# Mutating a minibinder against a bacterial cupin

The target was a bacterial cupin type-2 domain-containing protein.

Target sequence: MKISANKLLQQIPGAITENWPMGERFARGLNHGSMSVELYAPQNEDPQKPHDQDELYFIIEGSSLLLIEDSEFECAPGDAFFVKAGQAHHFFKFSEDFKTWVVFWGPMGGEADLP

Starting binder sequence: GKMSKRARKFLERFGSDLITNYAGYKKYAKEKGKSDEEFAEIVANVLKSEKSKEFVDALLEVLKNAKKDNKDLMEDLQKAATALFKELYHAINQ

Modelled complex:
Amino acid sequence: MKISANKLLQQIPGAITENWPMGERFARGLNHGSMSVELYAPQNEDPQKPHDQDELYFIIEGSSLLLIEDSEFECAPGDAFFVKAGQAHHFFKFSEDFKTWVVFWGPMGGEADLP
Amino acid sequence: GKMSKRARKFLERFGSDLITNYAGYKKYAKEKGKSDEEFAEIVANVLKSEKSKEFVDALLEVLKNAKKDNKDLMEDLQKAATALFKELYHAINQ
Repeated sequence: MKISANKLLQQIPGAITENWPMGERFARGLNHGSMSVELYAPQNEDPQKPHDQDELYFIIEGSSLLLIEDSEFECAPGDAFFVKAGQAHHFFKFSEDFKTWVVFWGPMGGEADLP
Repeated sequence: GKMSKRARKFLERFGSDLITNYAGYKKYAKEKGKSDEEFAEIVANVLKSEKSKEFVDALLEVLKNAKKDNKDLMEDLQKAATALFKELYHAINQ
């Protein structure tokens, strides 16, 4: 199965909701079991709250800063970022063309370390 | 004067997003039981609001400074647009 960032971007903005009055800036490309893959293309501000699943970001285009708890990172295409379930994080100072894959997986509260 | 490449790309994308979002609100209002005439009246009232004035002011600041990349002004405009559409969202759901 193939998913395309360009095709998913055509679905953004998505649904109008109270938290997303200009429409959702994410689009789900696929899901399998607990795993899902979304395109995330924030505009203006990244209002996200901590997620219940572990997540990986894979930066596609543009630039941004990413704050994960107390650590700040520069984001560029090709970078990957792991965020544990429950960690506070958000992108900021991102370019107009900033977009990333995000992959969520695993149980609520995140996966335990394997022995 | 000549607009910077970043300002032109931003304004083109911003304008396209506004058109798409307005079309989405027209559909959303219909789903909430508003006629096209009722939706037009709701929009007209929102356009008289303080949030509409703030949006216009923010847009004019971007255009006034379009020769340079001014990321802060572009972000202010996006925030003002978000606030304006939030008011429209609430007006439809009242």

All structures and binding changes here were predicted by a computational model, not measured.

## 1. Tyr89 to Ala

The starting design, the first incumbent, had Tyr89 on helix 4 lying against target Ile16, Thr17 and Glu18. The Tyr89 to Ala mutant was predicted to lower affinity sharply. It could not be placed reliably on the target, probably because a methyl group could not cover the loop surface that the ring had occupied.

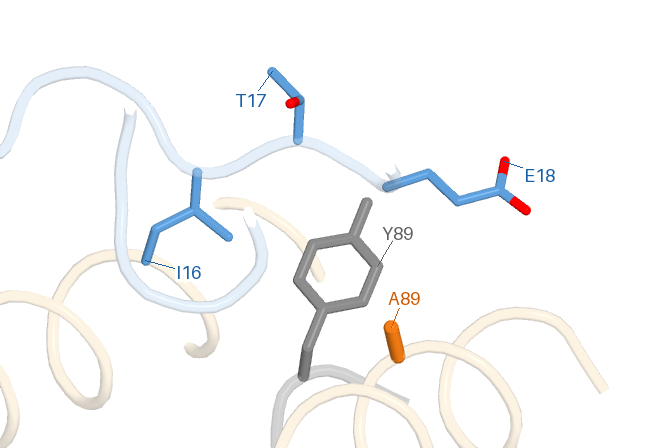
Binder Tyr89 to Ala, with the old side chain in gray, the new one in orange, and target Ile16, Thr17 and Glu18 in blue. The close-ups each come from a single predicted structure, whose polar contacts are dashed; the discussion ignores those that don't recur across predictions.

## 2. Lys71 to Leu

Binder Lys71, on helix 4, only grazed target Phe94 and Ser95. Built into the incumbent, Lys71 to Leu tightened predicted binding and was carried forward. Leucine made no stable target contact. Elsewhere, binder Tyr28 settled against target Ile16, and binder Arg6 lost its salt bridge to target Glu96. The benefit may have been indirect, perhaps through leucine's preference for helices.

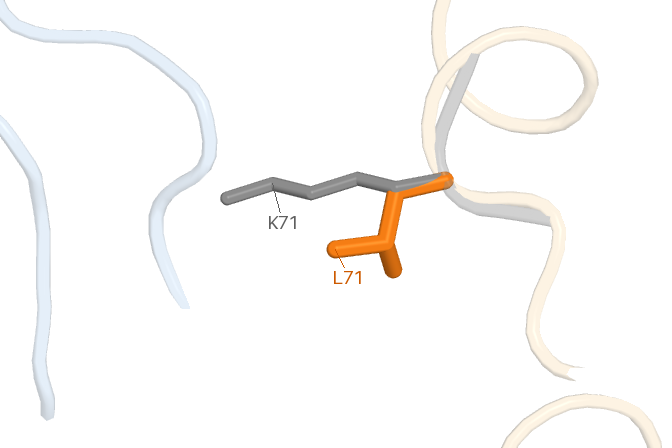
Binder Lys71 to Leu, with the old binder superimposed on the new pose.

## 3. Tyr25 to Val

On helix 1, binder Tyr25 rested on target Ile16 and Pro21 and hydrogen-bonded to the proline's backbone. Tyr25 to Val appeared to hurt modelled binding badly. No dependable binding arrangement emerged. Valine, short and nonpolar, presumably could neither reach the loop nor supply the hydrogen bond.

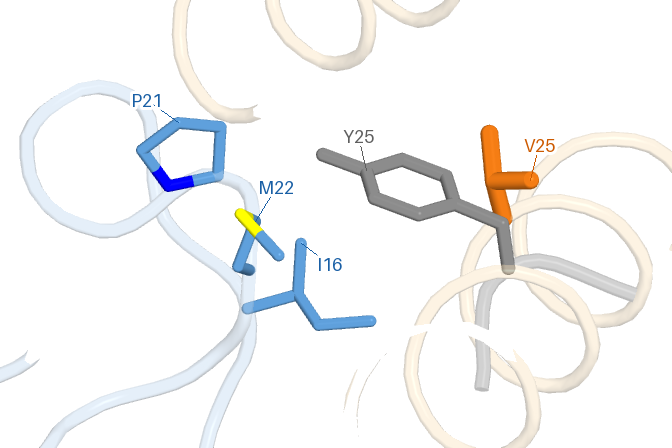
Binder Tyr25 to Val, beside target Ile16, Pro21 and Met22.

## 4. Tyr25 to Gln

This mutation removed the same ring from target Ile16 and Pro21. For predicted binding, Tyr25 to Gln made little difference, and the incumbent stayed. Glutamine lost the packing but kept the hydrogen bond to the Pro21 backbone. Binder Asn21 also gained a hydrogen bond to target Gln43, and binder Thr82 met target Met22. Set beside valine, this suggested that reach and a hydrogen-bond donor mattered more than aromaticity.

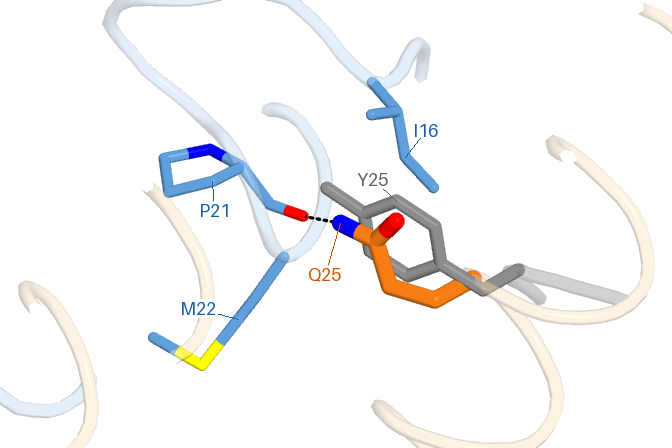
Binder Tyr25 to Gln, beside target Ile16, Pro21 and Met22.

## 5. Tyr89 to Leu

Tyr89 to Leu put an aliphatic side chain where the binder's ring had covered target Ile16, Thr17 and Glu18. The mutant was computed to be affinity-lowering and was set aside. Leucine merely brushed those residues, and binder Tyr28 lost contact with target Ile16. Gains elsewhere, including salt bridges from binder Asp17 to target Arg25 and binder Lys86 to target Glu18, apparently could not compensate.

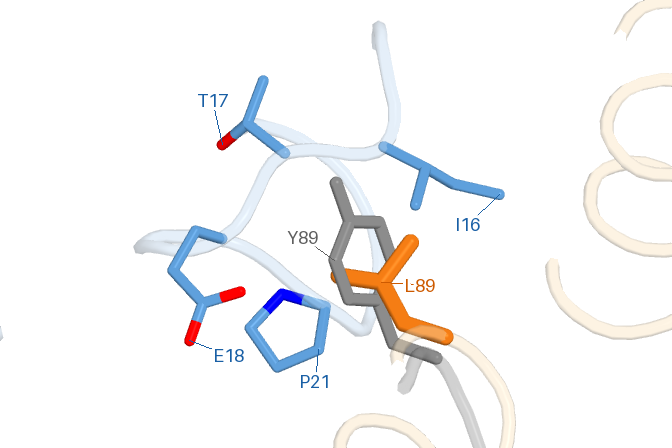
Binder Tyr89 to Leu, with target Ile16, Thr17, Glu18 and Pro21.

## 6. Lys86 to Glu

Binder Lys86, on helix 4, leaned on target Pro21. Introduced into the incumbent, Lys86 to Glu loosened predicted binding. Glutamate still touched the proline, so the contacts did not explain the loss. Repulsion from nearby target Glu18 was one possible cause.

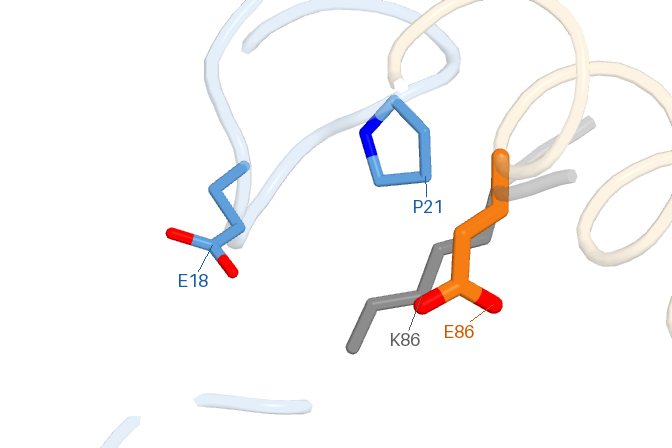
Binder Lys86 to Glu, near target Glu18 and Pro21.

## 7. Tyr28 to Arg

Binder Tyr28, on helix 1, lay against target Ile16. In the prediction, Tyr28 to Arg seemed to hurt binding. Arginine hardly engaged the isoleucine, although binder Gln78 gained contact with target Gln43. A flexible, charged side chain was probably a poorer partner for this hydrophobic residue than a flat ring.

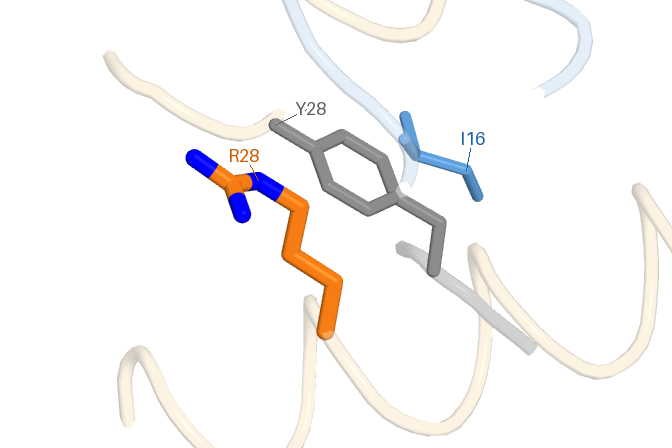
Binder Tyr28 to Arg, next to target Ile16.

## 8. Gly24 to Trp

Binder Gly24, on helix 1, made only glancing contact with target Ile16. For modelled binding, Gly24 to Trp was very harmful. The mutant had no convincing placement on the target. Glycine probably left room for the target loop to approach the helix, and the bulky indole filled that space.

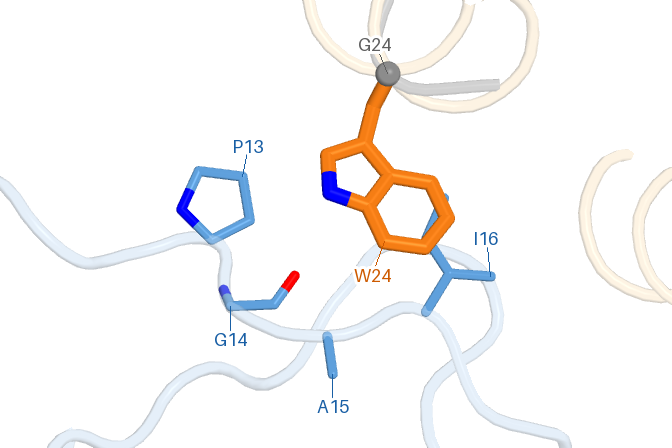
Binder Gly24 to Trp, overlaid on the earlier pose, with target Pro13, Gly14, Ala15 and Ile16.

## 9. Lys79 to His

Binder Lys79, on helix 4, had no persistent target contact in the incumbent. The Lys79 to His mutant was predicted to enhance affinity and became the incumbent. Histidine packed against target Glu45, its compact ring perhaps offering a steadier surface than the mobile lysine chain.

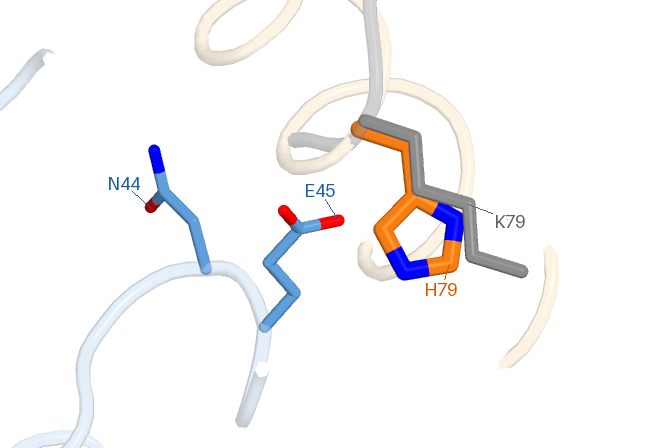
Binder Lys79 to His, beside target Asn44 and Glu45.

## 10. Tyr89 to Asn

Binder Tyr89 still spanned target Ile16, Thr17 and Glu18. Placed in the new incumbent, Tyr89 to Asn greatly weakened predicted binding. No reliable complex was obtained. With alanine, leucine and asparagine all falling short, the position appeared to need tyrosine's size and broad face.

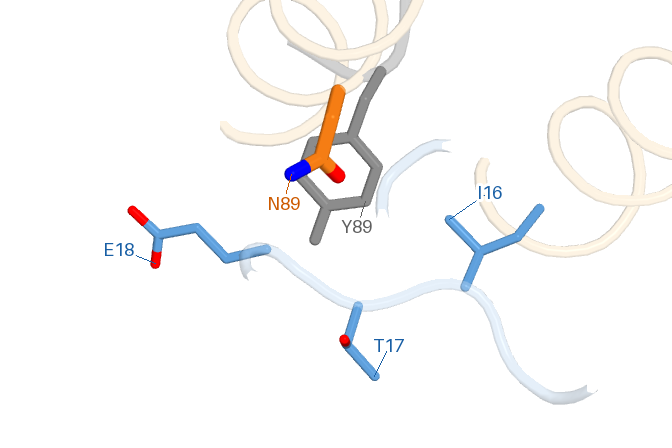
Binder Tyr89 to Asn, with target Ile16, Thr17 and Glu18.

## 11. Asn21 to Met

Binder Asn21, on helix 1, sat against target Met22. Asn21 to Met appeared to impair computed binding. Methionine kept that contact and also reached target Pro13 and Ile16. However, binder Asp72 lost a salt bridge to target Lys93, and binder Thr82 parted from target Glu45. Extra packing on helix 1 may have come at the expense of helix 4.

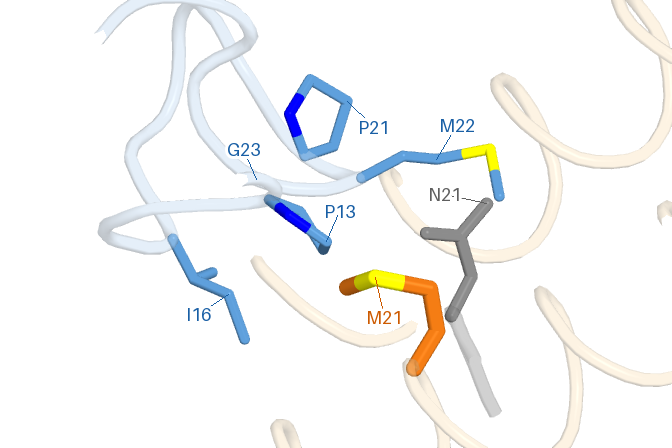
Binder Asn21 to Met, among target Pro13, Ile16, Pro21, Met22 and Gly23.

## 12. Gln78 to Tyr

Binder Gln78, on helix 4, engaged target Asn44 through packing and a backbone hydrogen bond. For predicted binding, Gln78 to Tyr was severely damaging. Yet tyrosine touched target Met22, Gln43, Asn44 and Glu45. Among other shifts, binder Arg13 swapped its hydrogen bond to target Glu96 for a salt bridge, binder Tyr28 left target Ile16, and binder Asp72 lost its salt bridge to target Lys93. The ring may have wedged the binder into a poorer fit.

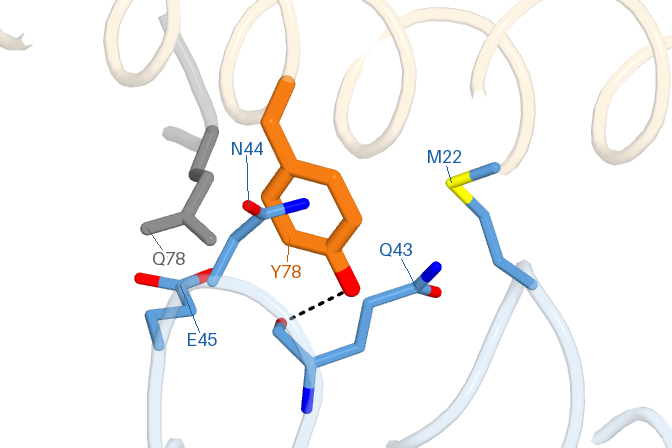
Binder Gln78 to Tyr, with target Met22, Gln43, Asn44 and Glu45.

## 13. Gln78 to Gly

Gln78 to Gly removed the binder side chain that had lain against target Asn44. This mutant was computed to be affinity-enhancing and took over as incumbent. Glycine only skimmed Asn44, and binder Thr82 lost its hydrogen bond to that residue, but binder Glu75 gained one to the backbone of target Lys93. Together with the tyrosine result, this suggested that less bulk let helix 4 seat better.

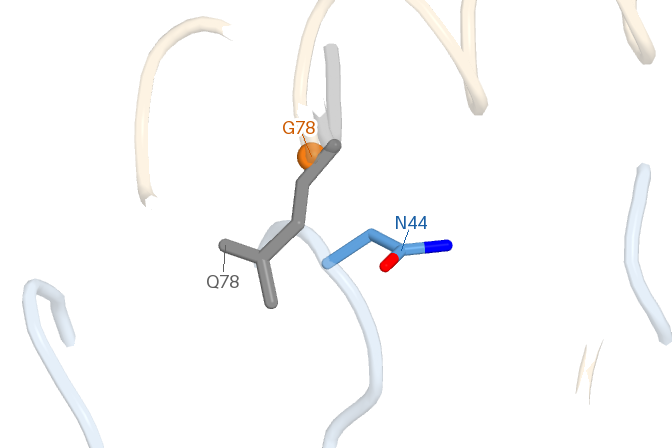
Binder Gln78 to Gly, next to target Asn44.

## 14. Tyr25 to Gln in a new background

Binder Tyr25 still contacted target Ile16 and Pro21, hydrogen-bonding to the latter's backbone. Repeated in this incumbent, Tyr25 to Gln roughly preserved predicted binding, and tyrosine was retained. Glutamine kept the hydrogen bond and, this time, the Ile16 contact, while binder Asn21 again bonded to target Gln43. The backbone hydrogen bond once more looked like the feature worth keeping.

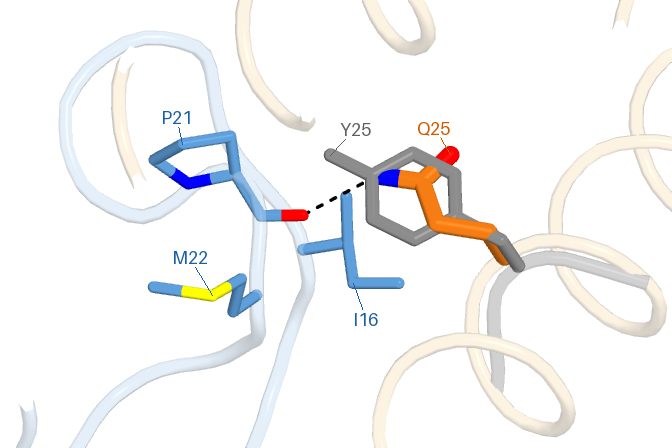
Binder Tyr25 to Gln, with target Ile16, Pro21 and Met22.

## 15. His79 to Lys

Binder His79 rested against target Glu45. The reversion, His79 to Lys, seemed to hurt modelled binding, so histidine stayed. Lysine now touched Glu45 too, but binder Tyr89 lost a hydrogen bond to the backbone of target Glu18. Histidine was thus favored in both backgrounds, though contact with Glu45 alone could not explain why.

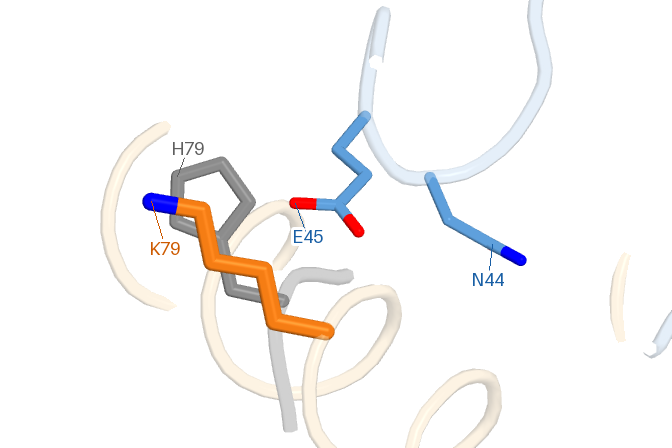
Binder His79 to Lys, beside target Asn44 and Glu45.

## 16. Glu75 to Asp

Binder Glu75, on helix 4, hydrogen-bonded to the backbone of target Lys93. For predicted binding, Glu75 to Asp was beneficial, and the mutation was kept. Aspartate held the bond and also packed against Lys93. The shorter chain probably presented the same carboxylate in a snugger, less flexible arrangement.

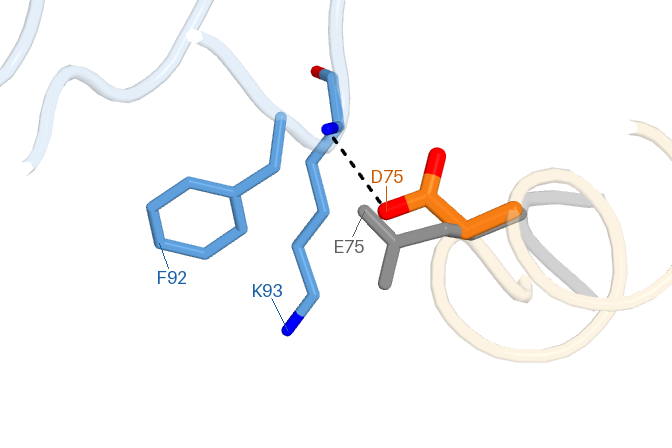
Binder Glu75 to Asp, near target Phe92 and Lys93.

## The best design and what the target favored

Mutant 16 ranked highest, with a confidently modelled interface and far better predicted binding than the start. It carried Lys71 to Leu, Glu75 to Asp, Gln78 to Gly and Lys79 to His.

Final binder sequence: GKMSKRARKFLERFGSDLITNYAGYKKYAKEKGKSDEEFAEIVANVLKSEKSKEFVDALLEVLKNAKKDNLDLMDDLGHAATALFKELYHAINQ

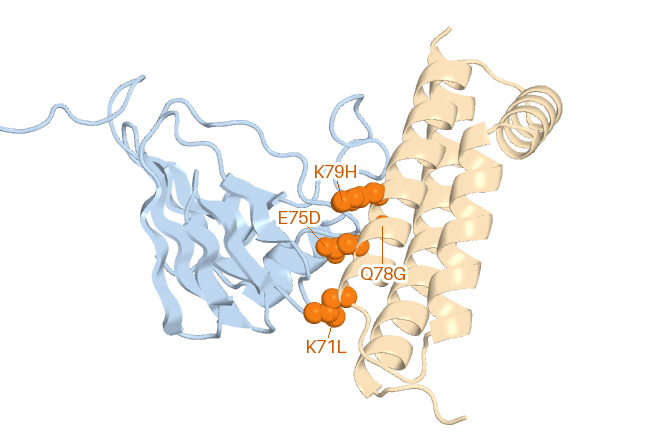
The final complex, with the target in pale blue, the binder in pale orange, and side chains that differ from the start as orange spheres.

The predictions favored a binder that laid helices 1 and 4 across the target's loops. Along target Ile16 to Met22, they preferred tyrosine at binder positions 89 and 28, a long hydrogen-bond donor (tyrosine or glutamine) at 25, and lysine over glutamate at 86. Binder Thr82 and Phe85 also covered target Pro21 and Met22, but were never varied.

Near target Asn44 and Glu45, the predictions favored glycine at binder position 78 and histidine at 79. Target Lys93 was met by packing from binder Leu71, a salt bridge from binder Asp72, and a hydrogen bond to its backbone from binder Asp75.

The changes to avoid, by these predictions, were smaller nonaromatic residues at binder position 89, valine at 25, arginine at 28, and added bulk at 21, 24 or 78. At 21 and 78, larger side chains touched more of the target yet ranked worse, suggesting that the fit of the whole interface mattered more than extra local contact.